# Reading a nanobody interface with acyl carrier protein

Target, acyl carrier protein from Pseudomonadota: MDSVDFLARIADALDYDGKLVKGQNLEEIDVWDSLGILSIVELLEEMGVEVDINTINNLKTTDDLIAVAGNVIHE

Starting binder, a 113-residue nanobody (VHH): QVQLQESGGGLVQAGGSLRLSCAASGNISSLYLMGWYRQAPGKEREFVAAIRTSGRPDYADSVKGRFTISRDNAKNTVYLQMNSLKPEDTAVYYCASVSKGYWGQGTQVTVSS

The site centres on the target's helical stretch from S34 to E45, where L35, L38 and V41 offer a hydrophobic surface beside the acidic E42 and E45. It continues through the loop residues E50, V51 and D52 to I53 and N54. Residues are numbered sequentially along each chain, so nanobody positions follow no antibody numbering scheme.

Every structure and binding outcome here is a computed prediction, with no measurement behind it. Each design mutates the current lead, initially the starting nanobody, and is compared with it.

## CDR2 and CDR3 at the target's helix and loop

Looking at D58N, the predicted binding verdict is unfavorable. The binder's D58, in CDR2, rests against the target's I53 and hydrogen-bonds to its backbone, but also lies near the like-charged target D52. Asparagine removes that charge, yet the complex has no reliable pose from which to read new contacts.

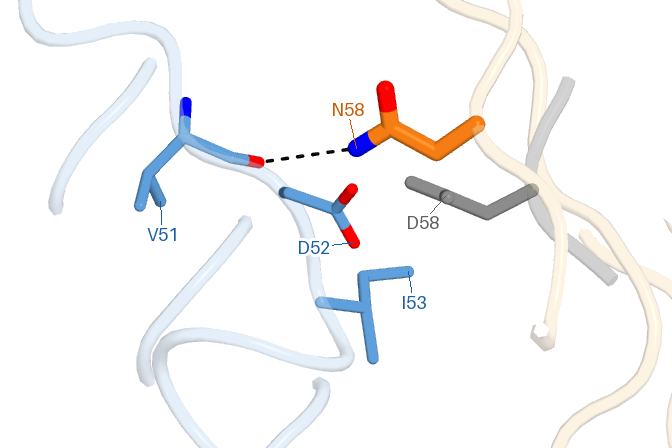
D58N near target V51, D52 and I53, with the old side chain gray, the new one orange and target residues blue. Throughout, dashed lines are the polar contacts of just the one model drawn; the discussion ignores those that don't recur across predictions.

What V98I does, in the model, is reduce binding. The binder's V98, in CDR3, lies against target L35 and L38. Isoleucine adds hydrophobic bulk, which might be hard to accommodate, but the pose is too uncertain to tell.

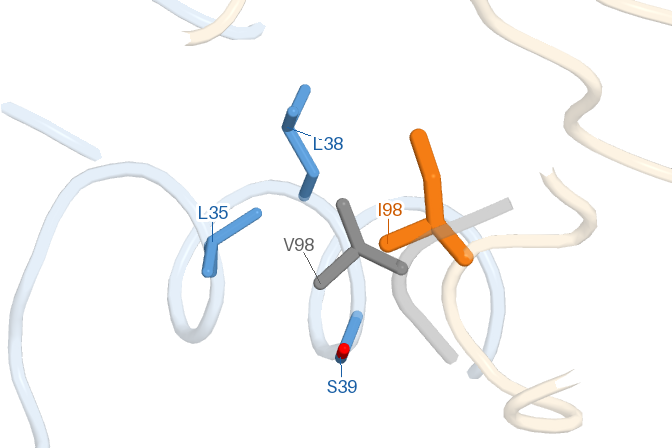
V98I beside target L35, L38 and S39.

With D58E, binding is expected to decrease relative to the current lead. Glutamate keeps the charge and reaches one carbon farther. That may disturb the hydrogen bond to the target's I53 backbone, although no dependable pose emerges.

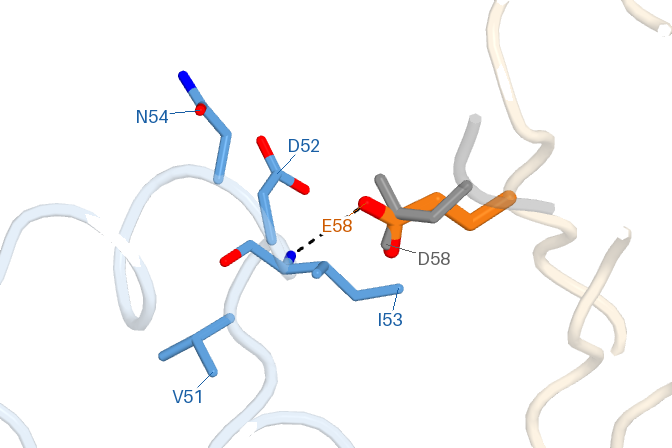
D58E with target V51, D52, I53 and N54.

Variant R52N is predicted to lower affinity. The binder's R52, in CDR2, lies along target E45, forms a salt bridge with it and hydrogen-bonds to the backbone of target V51. Asparagine has neither that reach nor that charge, a plausible handicap, but its placement is unresolved.

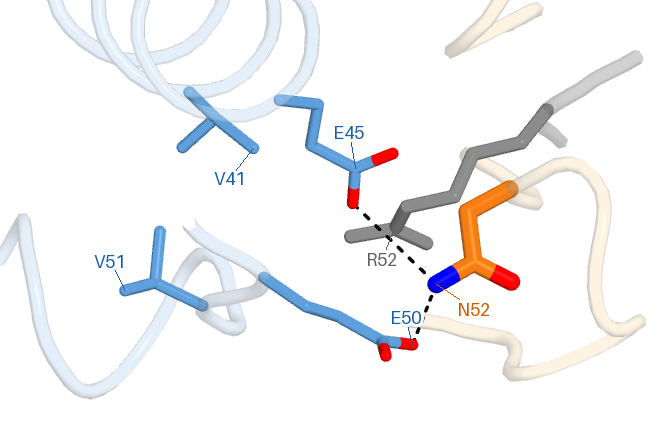
R52N with target V41, E45, E50 and V51.

Grafting D58H onto the current lead loosens its predicted grip. A larger ring replaces the aspartate beside target I53, and the model cannot settle on a pose.

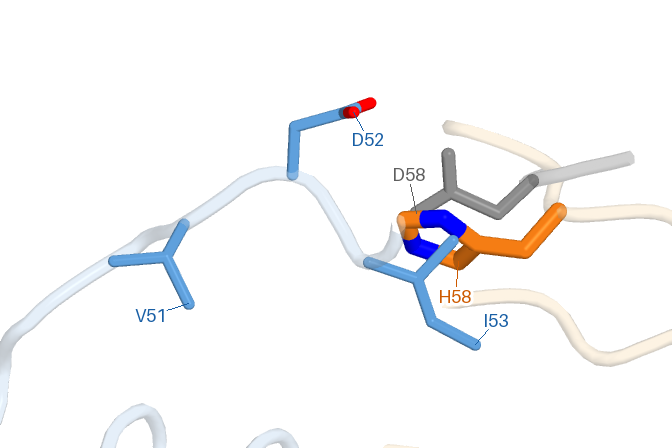
D58H near target V51, D52 and I53.

For R52Y, the computed verdict is unfavorable. Tyrosine can donate a hydrogen bond but cannot replace arginine's salt bridge to target E45. Without a trustworthy pose, this explanation remains an inference.

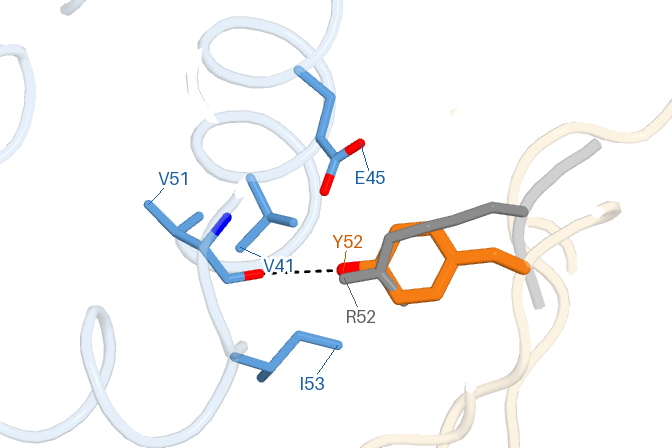
R52Y with target V41, E45, V51 and I53.

What V98S does is greatly boost predicted binding, and it becomes the current lead. Valine touched target L35 and L38, whereas serine touches L38 and E42 and hydrogen-bonds to E42. The binder's S99 gives up its own bond to E42, while framework residues Y37 and W103 gain contact with target S34, Y37 also bonding to its backbone.

Position 98 lies where a hydrophobic patch meets an acid. A small hydroxyl-bearing side chain probably suits that boundary better than valine or isoleucine, and may let the neighboring framework settle closer.

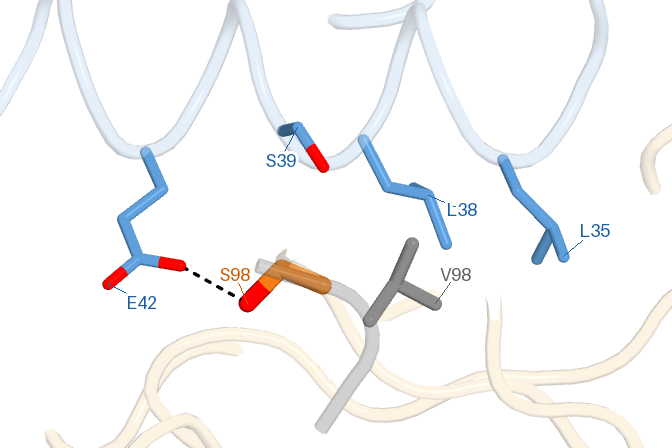
V98S among target L35, L38, S39 and E42.

Once R52Y is added to the V98S lead, binding is expected to fall sharply. Tyrosine touches target V41 and E45 and keeps the bond to the V51 backbone, but the salt bridge to E45 is gone. The binder's Y32 also loses its hydrogen bond to E45, while its R56 gains a salt bridge to target D52. The losses around E45 appear to outweigh the gains.

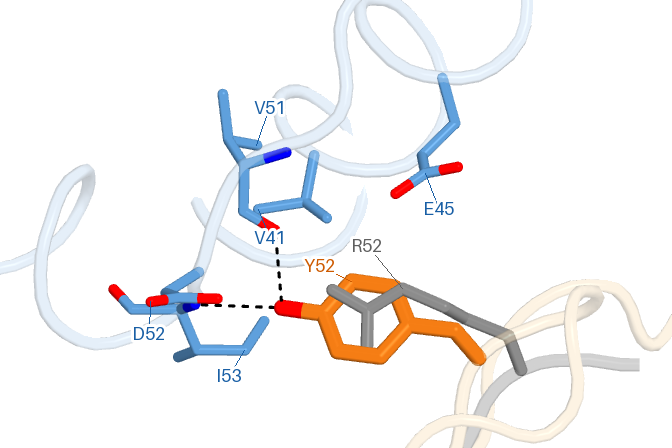
R52Y with target V41, E45, V51, D52 and I53.

## The rim of the interface

Variant Y102D is predicted to enhance affinity, and the current lead now carries V98S+Y102D. The binder's Y102, in CDR3, only grazes target L35, and the aspartate makes no lasting contact with the target. The contacts do not explain this gain.

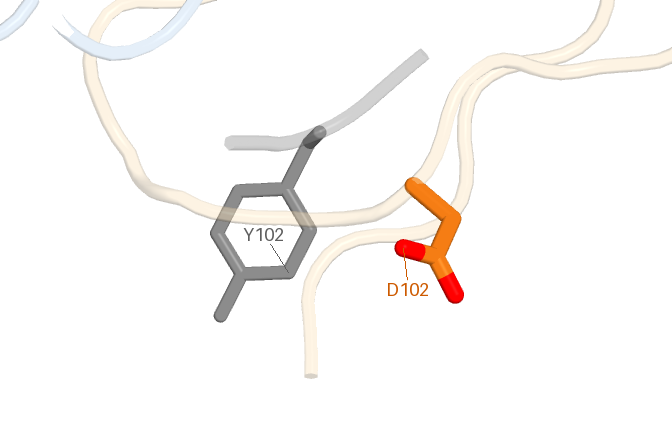
Y102D, with the old binder laid onto the new pose and no target residue close enough to draw.

Grafting Y59R onto the current lead leaves its modelled grip about the same, so the mutation is not kept. This CDR2 position hydrogen-bonds to target N54 through its own backbone, before and after. A bond that does not use the side chain can survive a substantial change in chemistry.

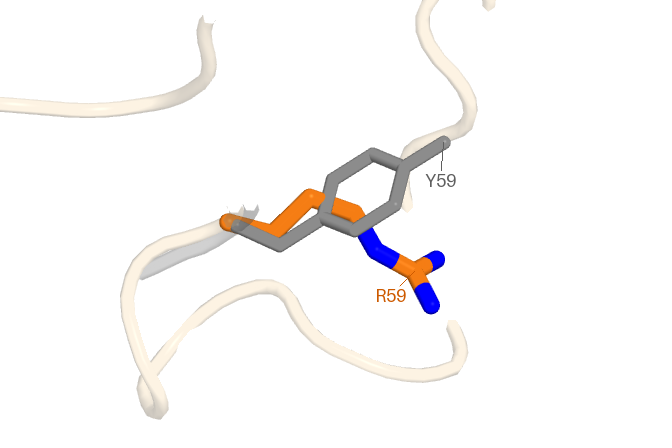
Y59R, with no target residue close enough to draw.

## CDR1 and CDR2 along the acidic surface

Looking at R52Y on the V98S+Y102D lead, the predicted verdict is strongly unfavorable. Tyrosine touches target V41 and E45 but makes neither the E45 salt bridge nor the V51 backbone bond. The binder's F47 and Y59 lose contact with target N54, and its D58 no longer packs against target I53.

The binder's R56 gains salt bridges to target E50 and D52, and its K100 bonds to the backbone of target D12, evidently without making up the difference. Arginine's combination of length and charge seems to be what position 52 needs.

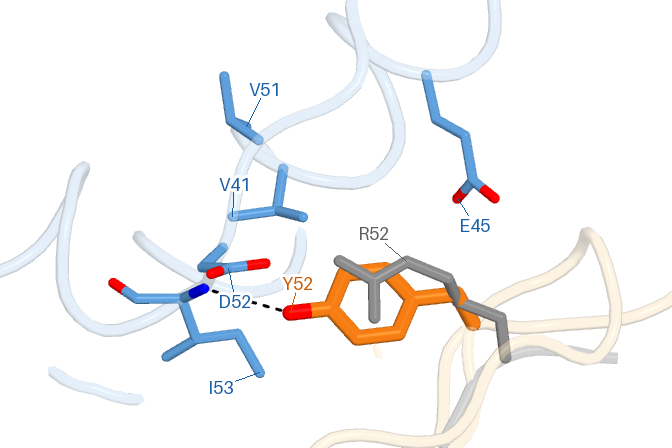
R52Y alongside target V41, E45, V51, D52 and I53.

What D58N does to this lead is reduce predicted binding. Asparagine keeps both interactions with target I53 and replaces the like-charge pairing with a hydrogen bond to target D52. However, the binder's L33 loses contact with I53, and its R52 stops packing against target E45. Relieving an apparent repulsion can look attractive locally while the wider fit suffers.

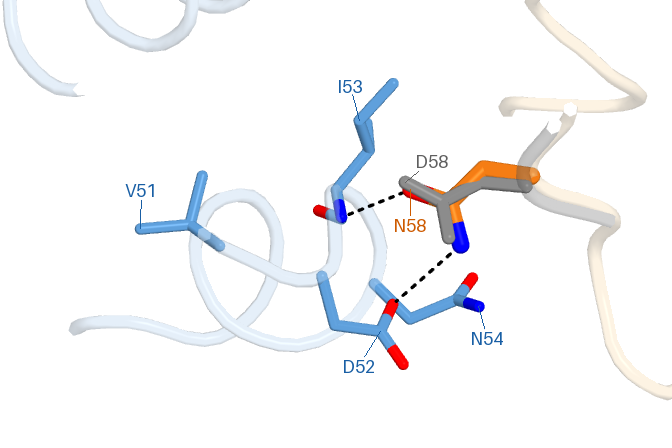
D58N with target V51, D52, I53 and N54.

With Y32G, binding is expected to drop far below the current lead. The binder's Y32, in CDR1, lies across target E42 and E45 and hydrogen-bonds to E45. Glycine hardly reaches E42, and the neighboring binder L33 loses contact with target L38. The ring and its hydroxyl probably help seat this loop on the helix.

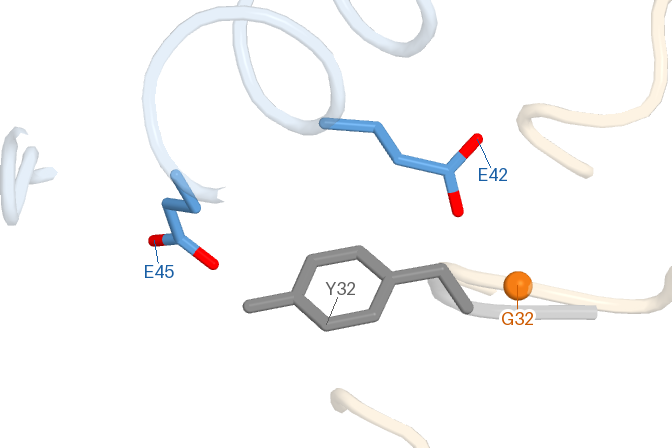
Y32G beside target E42 and E45.

Variant D58H is predicted to lower this lead's affinity greatly. Aspartate fits against target D52 and I53, while histidine again yields no credible pose. Since asparagine, glutamate and histidine all fall short, both the compact shape and the carboxylate may matter.

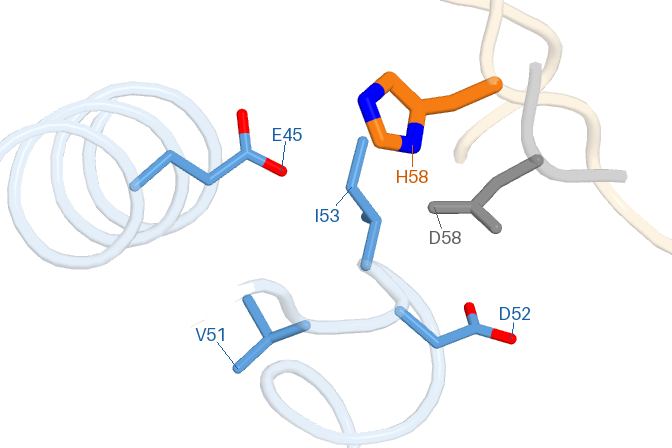
D58H with target E45, V51, D52 and I53.

Grafting Y32R onto the current lead greatly loosens its predicted grip. Arginine still touches target E42 and forms a salt bridge with target E46, while the binder's K100 gains a bond to the backbone of target D12. But position 32 no longer contacts E45. Both glycine and arginine abandon that residue, suggesting that a charge pair elsewhere cannot substitute for tyrosine's fit.

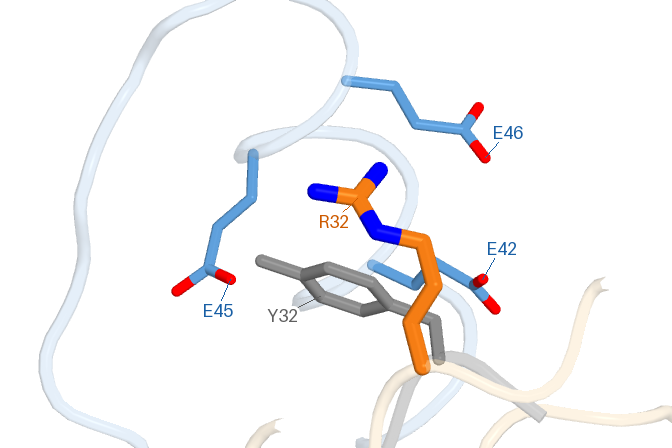
Y32R with target E42, E45 and E46.

## CDR3 against the helix

For A96Y, the computed verdict is strongly unfavorable. The binder's A96 only brushes target L35 and L38, and tyrosine packs against both. The binder also gains a bond from its R45 backbone to target S34 and a salt bridge from R56 to target E50.

Yet the binder's F47, R52 and S98 lose their packing against target N54, E45 and L38, respectively. The large ring may act as a wedge, gaining contact for itself while displacing other parts of the interface.

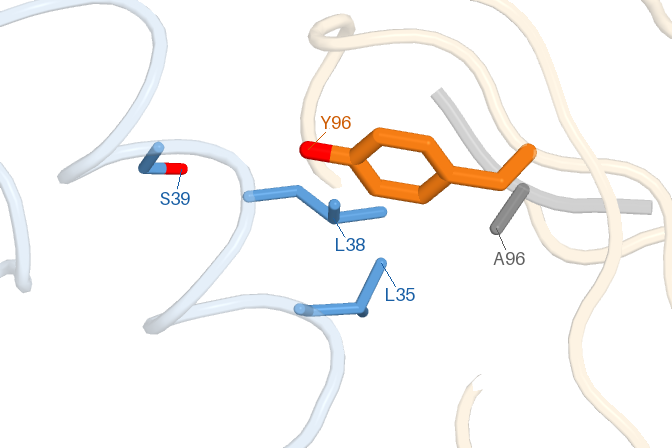
A96Y facing target L35, L38 and S39.

What S98R does, in the model, is sharply reduce binding. Serine touches target L38 and E42, hydrogen-bonds to E42 and uses its backbone to bond to target S39. Arginine touches S39 and E42 and forms a salt bridge with E42, but loses the L38 contact and the S39 bond. Together with valine and isoleucine, this suggests that the position needs small size as well as polarity.

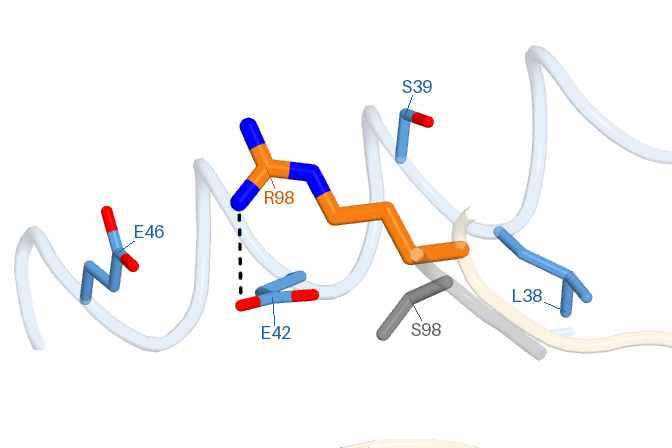
S98R among target L38, S39, E42 and E46.

## What this target wants from a binder

The best design overall is V98S+Y102D, predicted to bind far better than the starting nanobody, with moderate confidence in its modelled interface.

Final sequence: QVQLQESGGGLVQAGGSLRLSCAASGNISSLYLMGWYRQAPGKEREFVAAIRTSGRPDYADSVKGRFTISRDNAKNTVYLQMNSLKPEDTAVYYCASSSKGDWGQGTQVTVSS

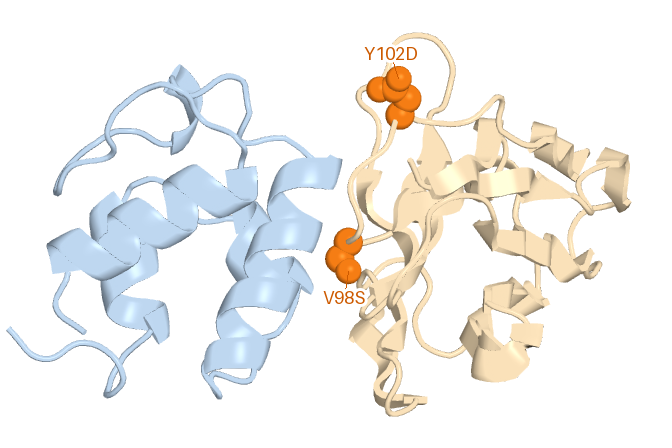
The whole final complex, with the target pale blue, the binder pale orange and side chains that differ from the start as orange spheres.

The predictions favor a small polar serine at binder position 98, bonding to target E42 while staying against L38. They favor tyrosine at 32 and arginine at 52, both engaging target E45, and aspartate at 58 beside target I53 despite the nearby D52. Aspartate is also preferred to tyrosine at binder position 102, for reasons the contacts leave open, while position 59 tolerates tyrosine or arginine.

Around these, the binder's L33, Y37, F47 and W103 cover target S34, L35, L38, V41, I53 and N54, and its R56 and K100 pair with target E45 and D15. These binder positions are not mutated here, so their roles rest on the model alone.

The predictions disfavor bulk at binder positions 96 and 98, replacements at 32 or 52 that weaken the hold on target E45, and every substitution tried at 58. Although the site is acidic, none of the added arginines improves predicted binding, so a new salt bridge is best judged together with the contacts it displaces.